Student: The target is a putative polyketide cyclase/dehydrase from Nitrososphaera.

Target sequence: MVRVQIFKTIDAPQDKIFSIITDFERLPSRLPDRYKSLQVLERTGNNIVTVKETIVYAGREIHQITRHEIDPSRRLRSEVIEGDTKGTVVEITFEPDDAGGTTTRVSVDLDLKLGKLGSVLGVFAKGRIKGGLERMMAQFCNAV

Starting minibinder: SNEDKKYFNGEFSEDNKKEALVLISIFKMETYEKNPGISEEELETLKLEFIKVIKKELLAWKNEGKPPVKVMRNIFDAMDKLLEKV

Backbone model:
Amino acid sequence: MVRVQIFKTIDAPQDKIFSIITDFERLPSRLPDRYKSLQVLERTGNNIVTVKETIVYAGREIHQITRHEIDPSRRLRSEVIEGDTKGTVVEITFEPDDAGGTTTRVSVDLDLKLGKLGSVLGVFAKGRIKGGLERMMAQFCNAV
Amino acid sequence: SNEDKKYFNGEFSEDNKKEALVLISIFKMETYEKNPGISEEELETLKLEFIKVIKKELLAWKNEGKPPVKVMRNIFDAMDKLLEKV
Repeated sequence: MVRVQIFKTIDAPQDKIFSIITDFERLPSRLPDRYKSLQVLERTGNNIVTVKETIVYAGREIHQITRHEIDPSRRLRSEVIEGDTKGTVVEITFEPDDAGGTTTRVSVDLDLKLGKLGSVLGVFAKGRIKGGLERMMAQFCNAV
Repeated sequence: SNEDKKYFNGEFSEDNKKEALVLISIFKMETYEKNPGISEEELETLKLEFIKVIKKELLAWKNEGKPPVKVMRNIFDAMDKLLEKV
């Protein structure tokens, strides 16, 4: 198991940040360097959305199906259910960073679901994986 | 789909394939960060050299009982050496 956590403070209210990141069909227009395409395959109630997407990672296009579980304005849990990274889970949590609610602390937790060697890989790779995740968050922050 | 998975067809477990794909992804990301203009031919050449090391080390773990820490140290040392060429 490889688990990496980062934190980022964004100078925007959490409802605004959350509305952008969960407006899945607009992500390719809002974050074109990260999302090449996205199609909503199904919605189950207001809280579960499954998408087919093409994202850019490490200079390559990755095709996957991702299931999103939404706790409005508080948490987004995303699991890759089909594709080469199947089983990867990203959990993003949002909370106010100031009393006025103008700044949001965002927590991103990545779980890669690796085997026994994966635990040792995680020890060696954690800083590098964390750095990559922080760069992706910077791209998102610039688009907010 | 992730085309690099094809290099691990055959004798590698699904966990080993996932581990290898993570290692390759780290290598590619750091290569592009260091040299955004790298040609696809040069990247492919370096990537294939890295894949050889990954396969050798995974097999040493599987077949010879090489300690996991030494496996990963050797893989990351090879990654760093290849990144020096970028």

Tutor: All the structures and outcomes we discuss are computed predictions, and none is a measurement.

Student: What does p.Met72Phe do to the binder?

Tutor: Predicted stability is about the same. From the binder's fourth helix, either side chain packs against target Val120, Leu121 and Phe124. The pose shifts, trading some contacts elsewhere, so this hydrophobic patch seems to accommodate a ring without rewarding it. Met72 stays.

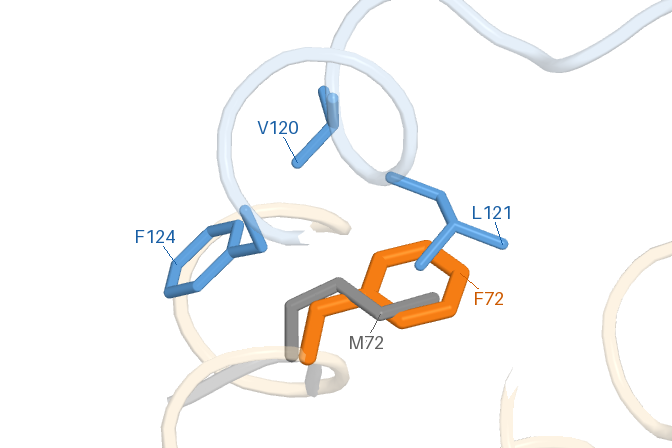
Position 72 in p.Met72Phe near target Val120, Leu121 and Phe124, with the old side chain gray, the new one orange and the target blue. Dashes in these pictures mark polar contacts in a single prediction; the text counts only contacts that most of the models share.

Student: How about p.Asp15Glu, in the second helix?

Tutor: No real change in binding is expected. Both acids rest against target Gly115, and the extra methylene finds no new partner. We keep the starting design.

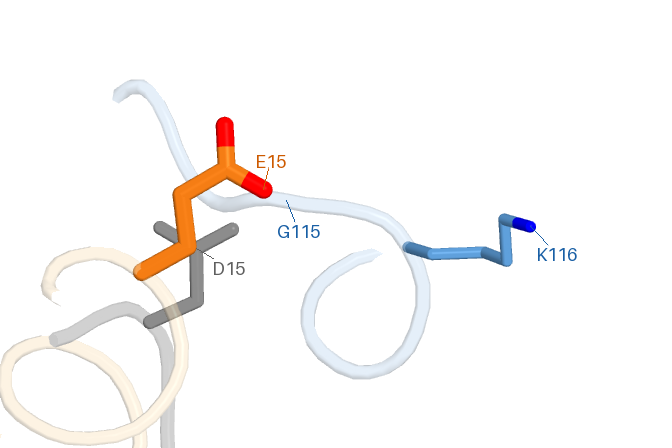
The p.Asp15Glu mutation beside target Gly115 and Lys116.

Student: And reversing a charge with p.Lys5Glu?

Tutor: That also leaves predicted stability much as it was. Lys5, in the binder's first helix, only grazes target Asp84, and glutamate makes no lasting contact. There was probably little to lose, and the mutation is set aside.

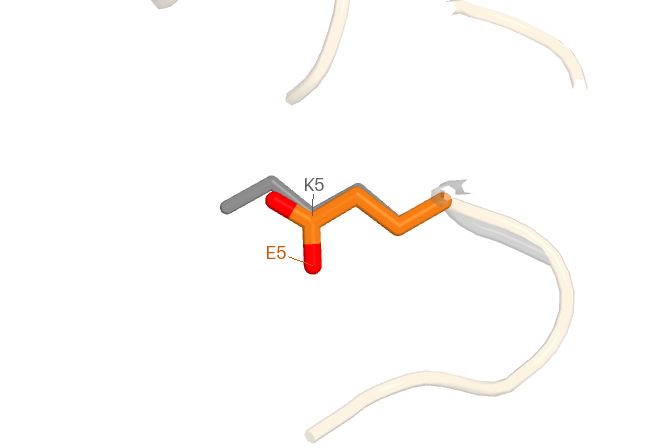
The p.Lys5Glu site, with no target residue near enough to draw.

Student: What happens with p.Ser25Lys?

Tutor: It is predicted to destabilize the complex. Ser25, in the binder's second helix, sits against target Tyr57, whereas lysine reaches to target Thr85. The pose shifts, and binder Ile26 loses its packing on target Arg128. The long, charged chain may fit poorly where serine tucks in, so Ser25 remains.

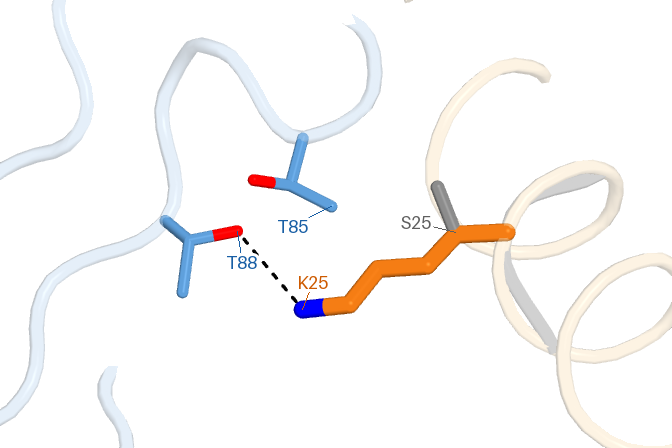
The p.Ser25Lys mutation with target Thr85 and Thr88.

Student: What about p.Leu23Ile, on the same helix?

Tutor: This design is expected to be a stronger binder. Both isomers pack on target Leu121, but now binder Phe76 does too, while binder Glu19 loses its packing against target Gly118. Branching closer to the backbone may let the hydrophobic side chains settle better around Leu121. This becomes the working design.

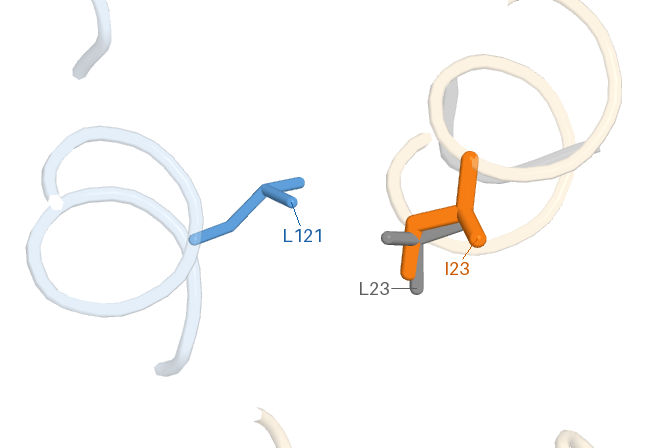
The p.Leu23Ile mutation against target Leu121.

Student: With Ile23 in place, how does p.Met72Leu fare?

Tutor: A weaker binder is predicted. In the working design, Met72 touches target Leu117 as well as Val120, Leu121 and Phe124, and leucine gives up Leu117. Since phenylalanine was tolerated earlier, the position may need reach that leucine lacks. We retain methionine.

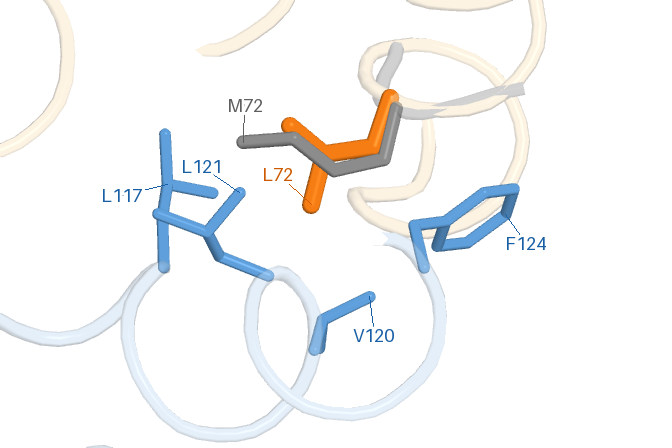
The p.Met72Leu mutation among target Leu117, Val120, Leu121 and Phe124.

Student: What does p.Glu30Tyr bring?

Tutor: It is predicted to destabilize the complex severely. Glu30, in the binder's second helix, both packs against target Arg128 and forms a salt bridge with it. Tyrosine preserves the packing but has no negative charge, which suggests the charge pairing is what matters. Glu30 stays.

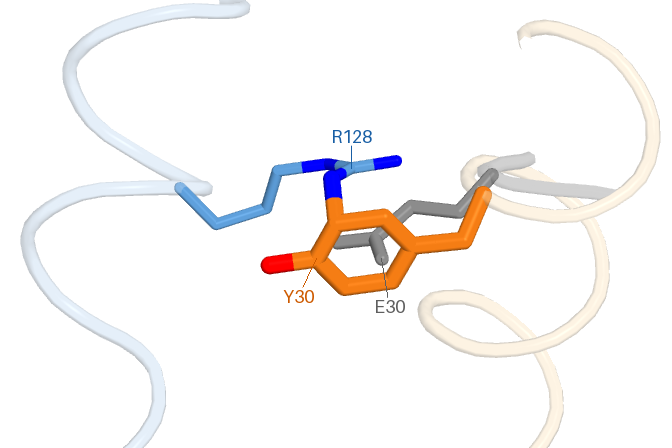
The p.Glu30Tyr mutation next to target Arg128.

Student: And p.Trp61Phe, in the third helix?

Tutor: Expect a weaker binder. Tryptophan spans target Lys116 and Leu117, while phenylalanine reaches only Leu117. The smaller ring probably covers too little of this surface, and the working design is unchanged.

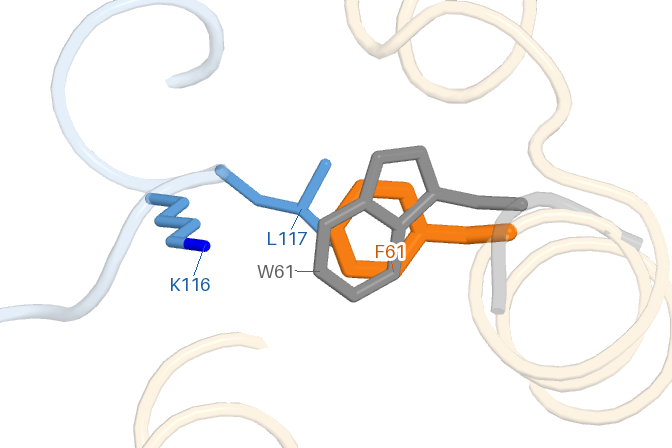
The p.Trp61Phe mutation with target Lys116 and Leu117.

Student: How does p.Met79Asp turn out?

Tutor: It is predicted to be roughly neutral. Met79, in the binder's fourth helix, brushes target Arg128, and aspartate forms a salt bridge there. However, binder Glu30 stops packing on that arginine, and binder Phe76 loses target Ala125. The gain and losses may cancel, and we keep Met79.

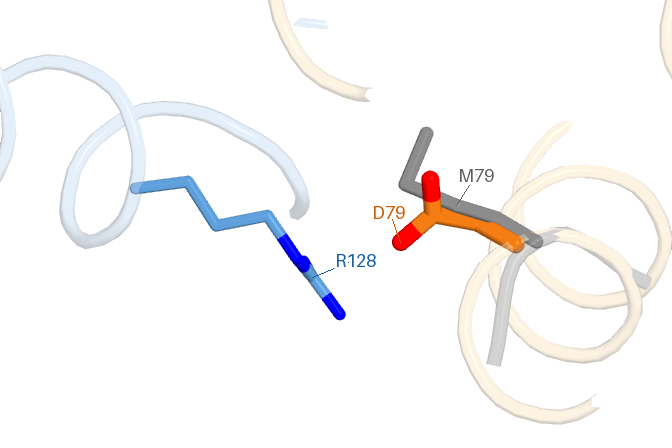
The p.Met79Asp mutation beside target Arg128.

Student: What about p.Leu58Ile?

Tutor: Binding is expected to stay about level. In the binder's third helix, leucine hardly meets target Leu117, while isoleucine packs against it. That added contact brings no clear benefit, so the mutation is not carried forward.

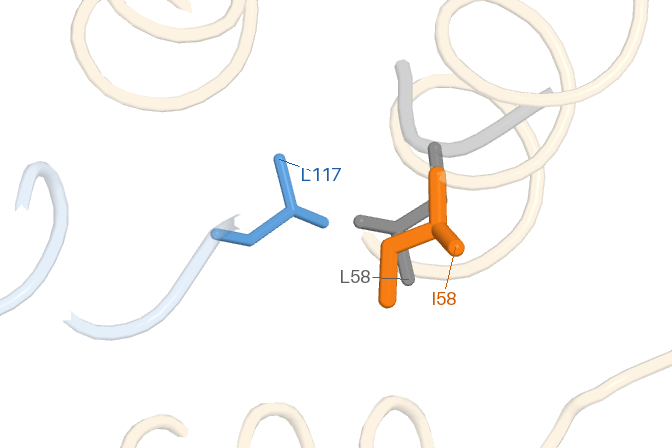
The p.Leu58Ile mutation near target Leu117.

Student: What if the second helix takes a proline, with p.Glu19Pro?

Tutor: The prediction shows little difference in stability. Glu19 packs on target Leu114, Gly115, Leu117 and Leu121 and hydrogen-bonds to the backbone of Gly115, Leu117 and Gly118. Proline only skims this region. Meanwhile, binder Asp15 gains a backbone hydrogen bond with target Lys116, and binder Lys18 packs on target Leu114 and Gly115, perhaps compensating. Glu19 remains.

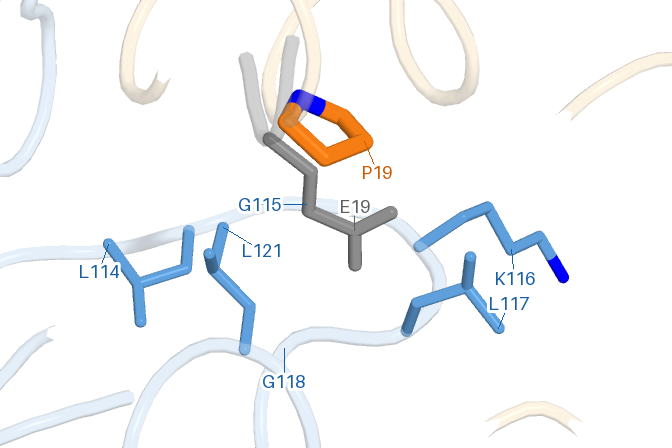
The p.Glu19Pro mutation with target Leu114 through Gly118, and Leu121.

Student: And p.Lys28Ile, farther along that helix?

Tutor: It is predicted to stabilize the complex substantially. Lys28 packs on target Ala58 and Arg60, putting positive charges close together. Isoleucine keeps the Ala58 contact without that pairing, while binder Asn2 gains packing on target Arg60 and binder Met29 on target Ala58. Relief of repulsion, with a nonpolar partner for the alanine, is the likely explanation. The working design now carries Ile23 and Ile28.

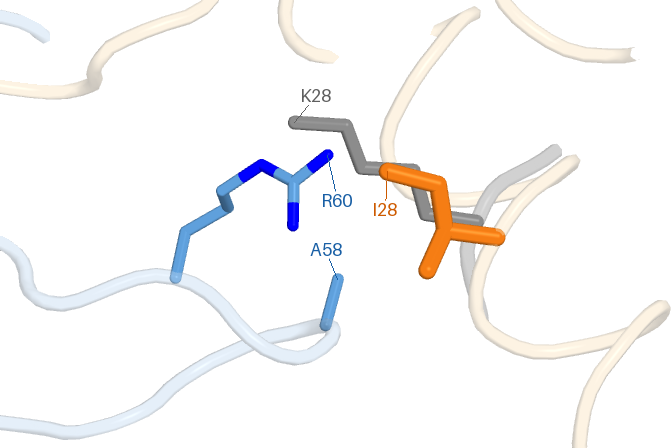
The p.Lys28Ile mutation beside target Ala58 and Arg60.

Student: On that background, what does p.Trp61Tyr do?

Tutor: The design is expected to be a much weaker binder. Like phenylalanine, tyrosine holds on to target Leu117 but loses Lys116, again suggesting that the larger indole ring is needed. The contacts don't show why this drop is steeper. Trp61 stays.

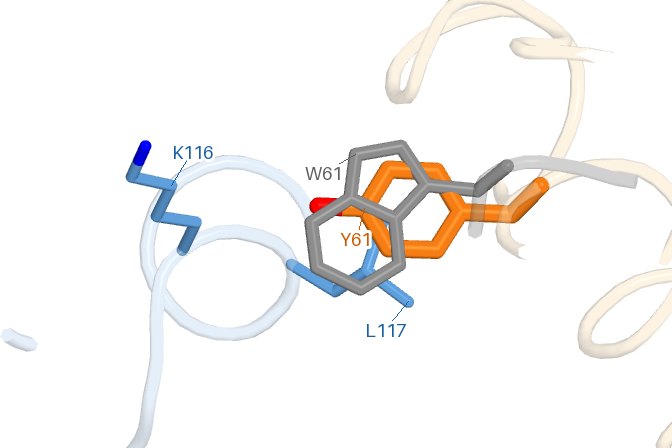
The p.Trp61Tyr mutation with target Lys116 and Leu117.

Student: How about p.Pro68Phe, in the fourth helix?

Tutor: Destabilization is predicted. Both residues pack on target Leu117 and Val120, but elsewhere binder Asn2 and Glu3 lose contact with target Arg60, including Glu3's salt bridge. The bulkier ring might change how the binder sits, though the local contacts don't establish that. We keep proline.

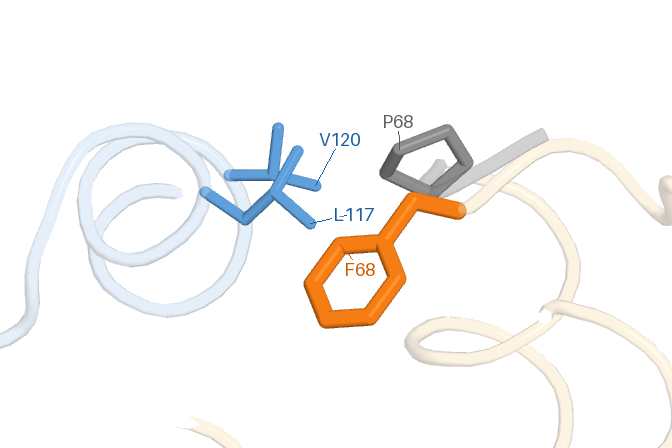
The p.Pro68Phe mutation against target Leu117 and Val120.

Student: What comes of p.Tyr32Gln?

Tutor: Expected binding is essentially unchanged. In the working design, Tyr32 on the second helix makes only glancing contact with target Gly59, and glutamine has no steady partner. The position seems peripheral, and Tyr32 is retained.

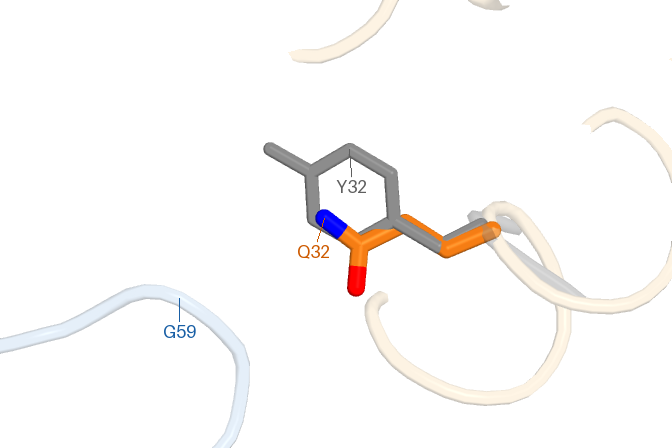
The p.Tyr32Gln mutation near target Gly59.

Student: And p.Asp80His?

Tutor: This one is expected to be a weaker binder. Asp80, in the fourth helix, forms a salt bridge with target Arg128, while the mostly neutral histidine makes no stable contact. Binder Asn2 and Glu3 also lose their packing on target Arg60. As at position 30, removing an acidic partner of Arg128 appears costly, so Asp80 stays.

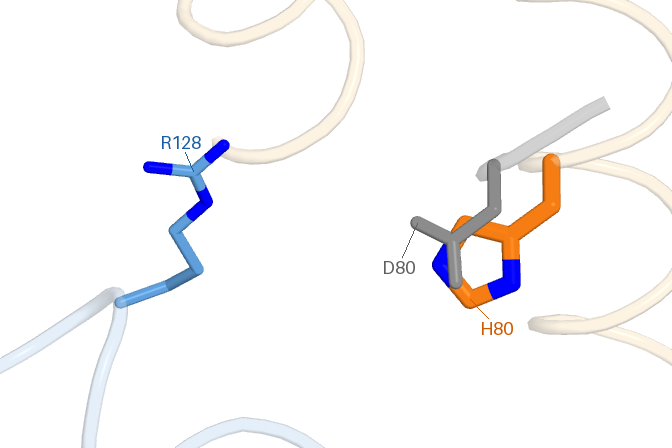
The p.Asp80His mutation beside target Arg128.

Student: Which design comes out best overall?

Tutor: The one with p.Leu23Ile+p.Lys28Ile. It is expected to be a much stronger binder than the starting design, and its interface is predicted with confidence.

Final sequence: SNEDKKYFNGEFSEDNKKEALVIISIFIMETYEKNPGISEEELETLKLEFIKVIKKELLAWKNEGKPPVKVMRNIFDAMDKLLEKV

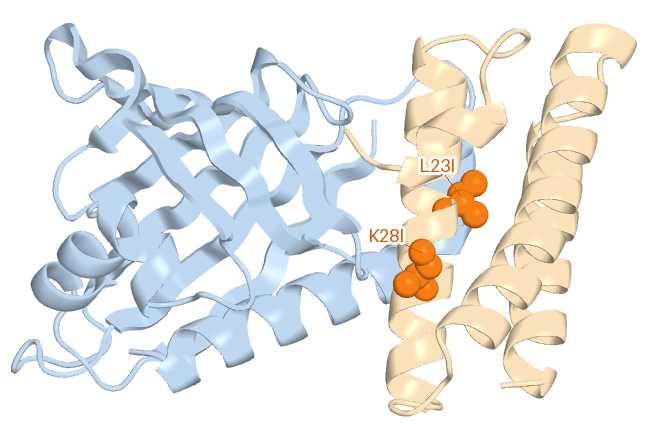
The final complex, with the target pale blue, the binder pale orange and the mutated side chains as orange spheres.

Student: So what does this target want from a binder?

Tutor: The predictions favor hydrophobic cover over target Leu117, Val120, Leu121 and Phe124, supplied by binder Ile23, Trp61, Pro68, Met72 and Phe76. Shape matters: they prefer isoleucine to leucine at 23, tryptophan to smaller rings at 61, proline to phenylalanine at 68, and a side chain with enough reach at 72.

They also favor matching the target's arginines. Arg128 takes acids at binder positions 30 and 80, though another at 79 adds no clear benefit. Near target Ala58 and Arg60, the binder does best with nonpolar Ile28, and in the final model its Glu3 and Asp4 form salt bridges with that arginine. Small Ser25 suits the spot beside target Tyr57.

Binder positions 5, 15, 19, 32 and 58 tolerate the substitutions tried. The predictions argue for avoiding lysine at 25 or 28, shrinking Trp61, or removing either acid paired with target Arg128.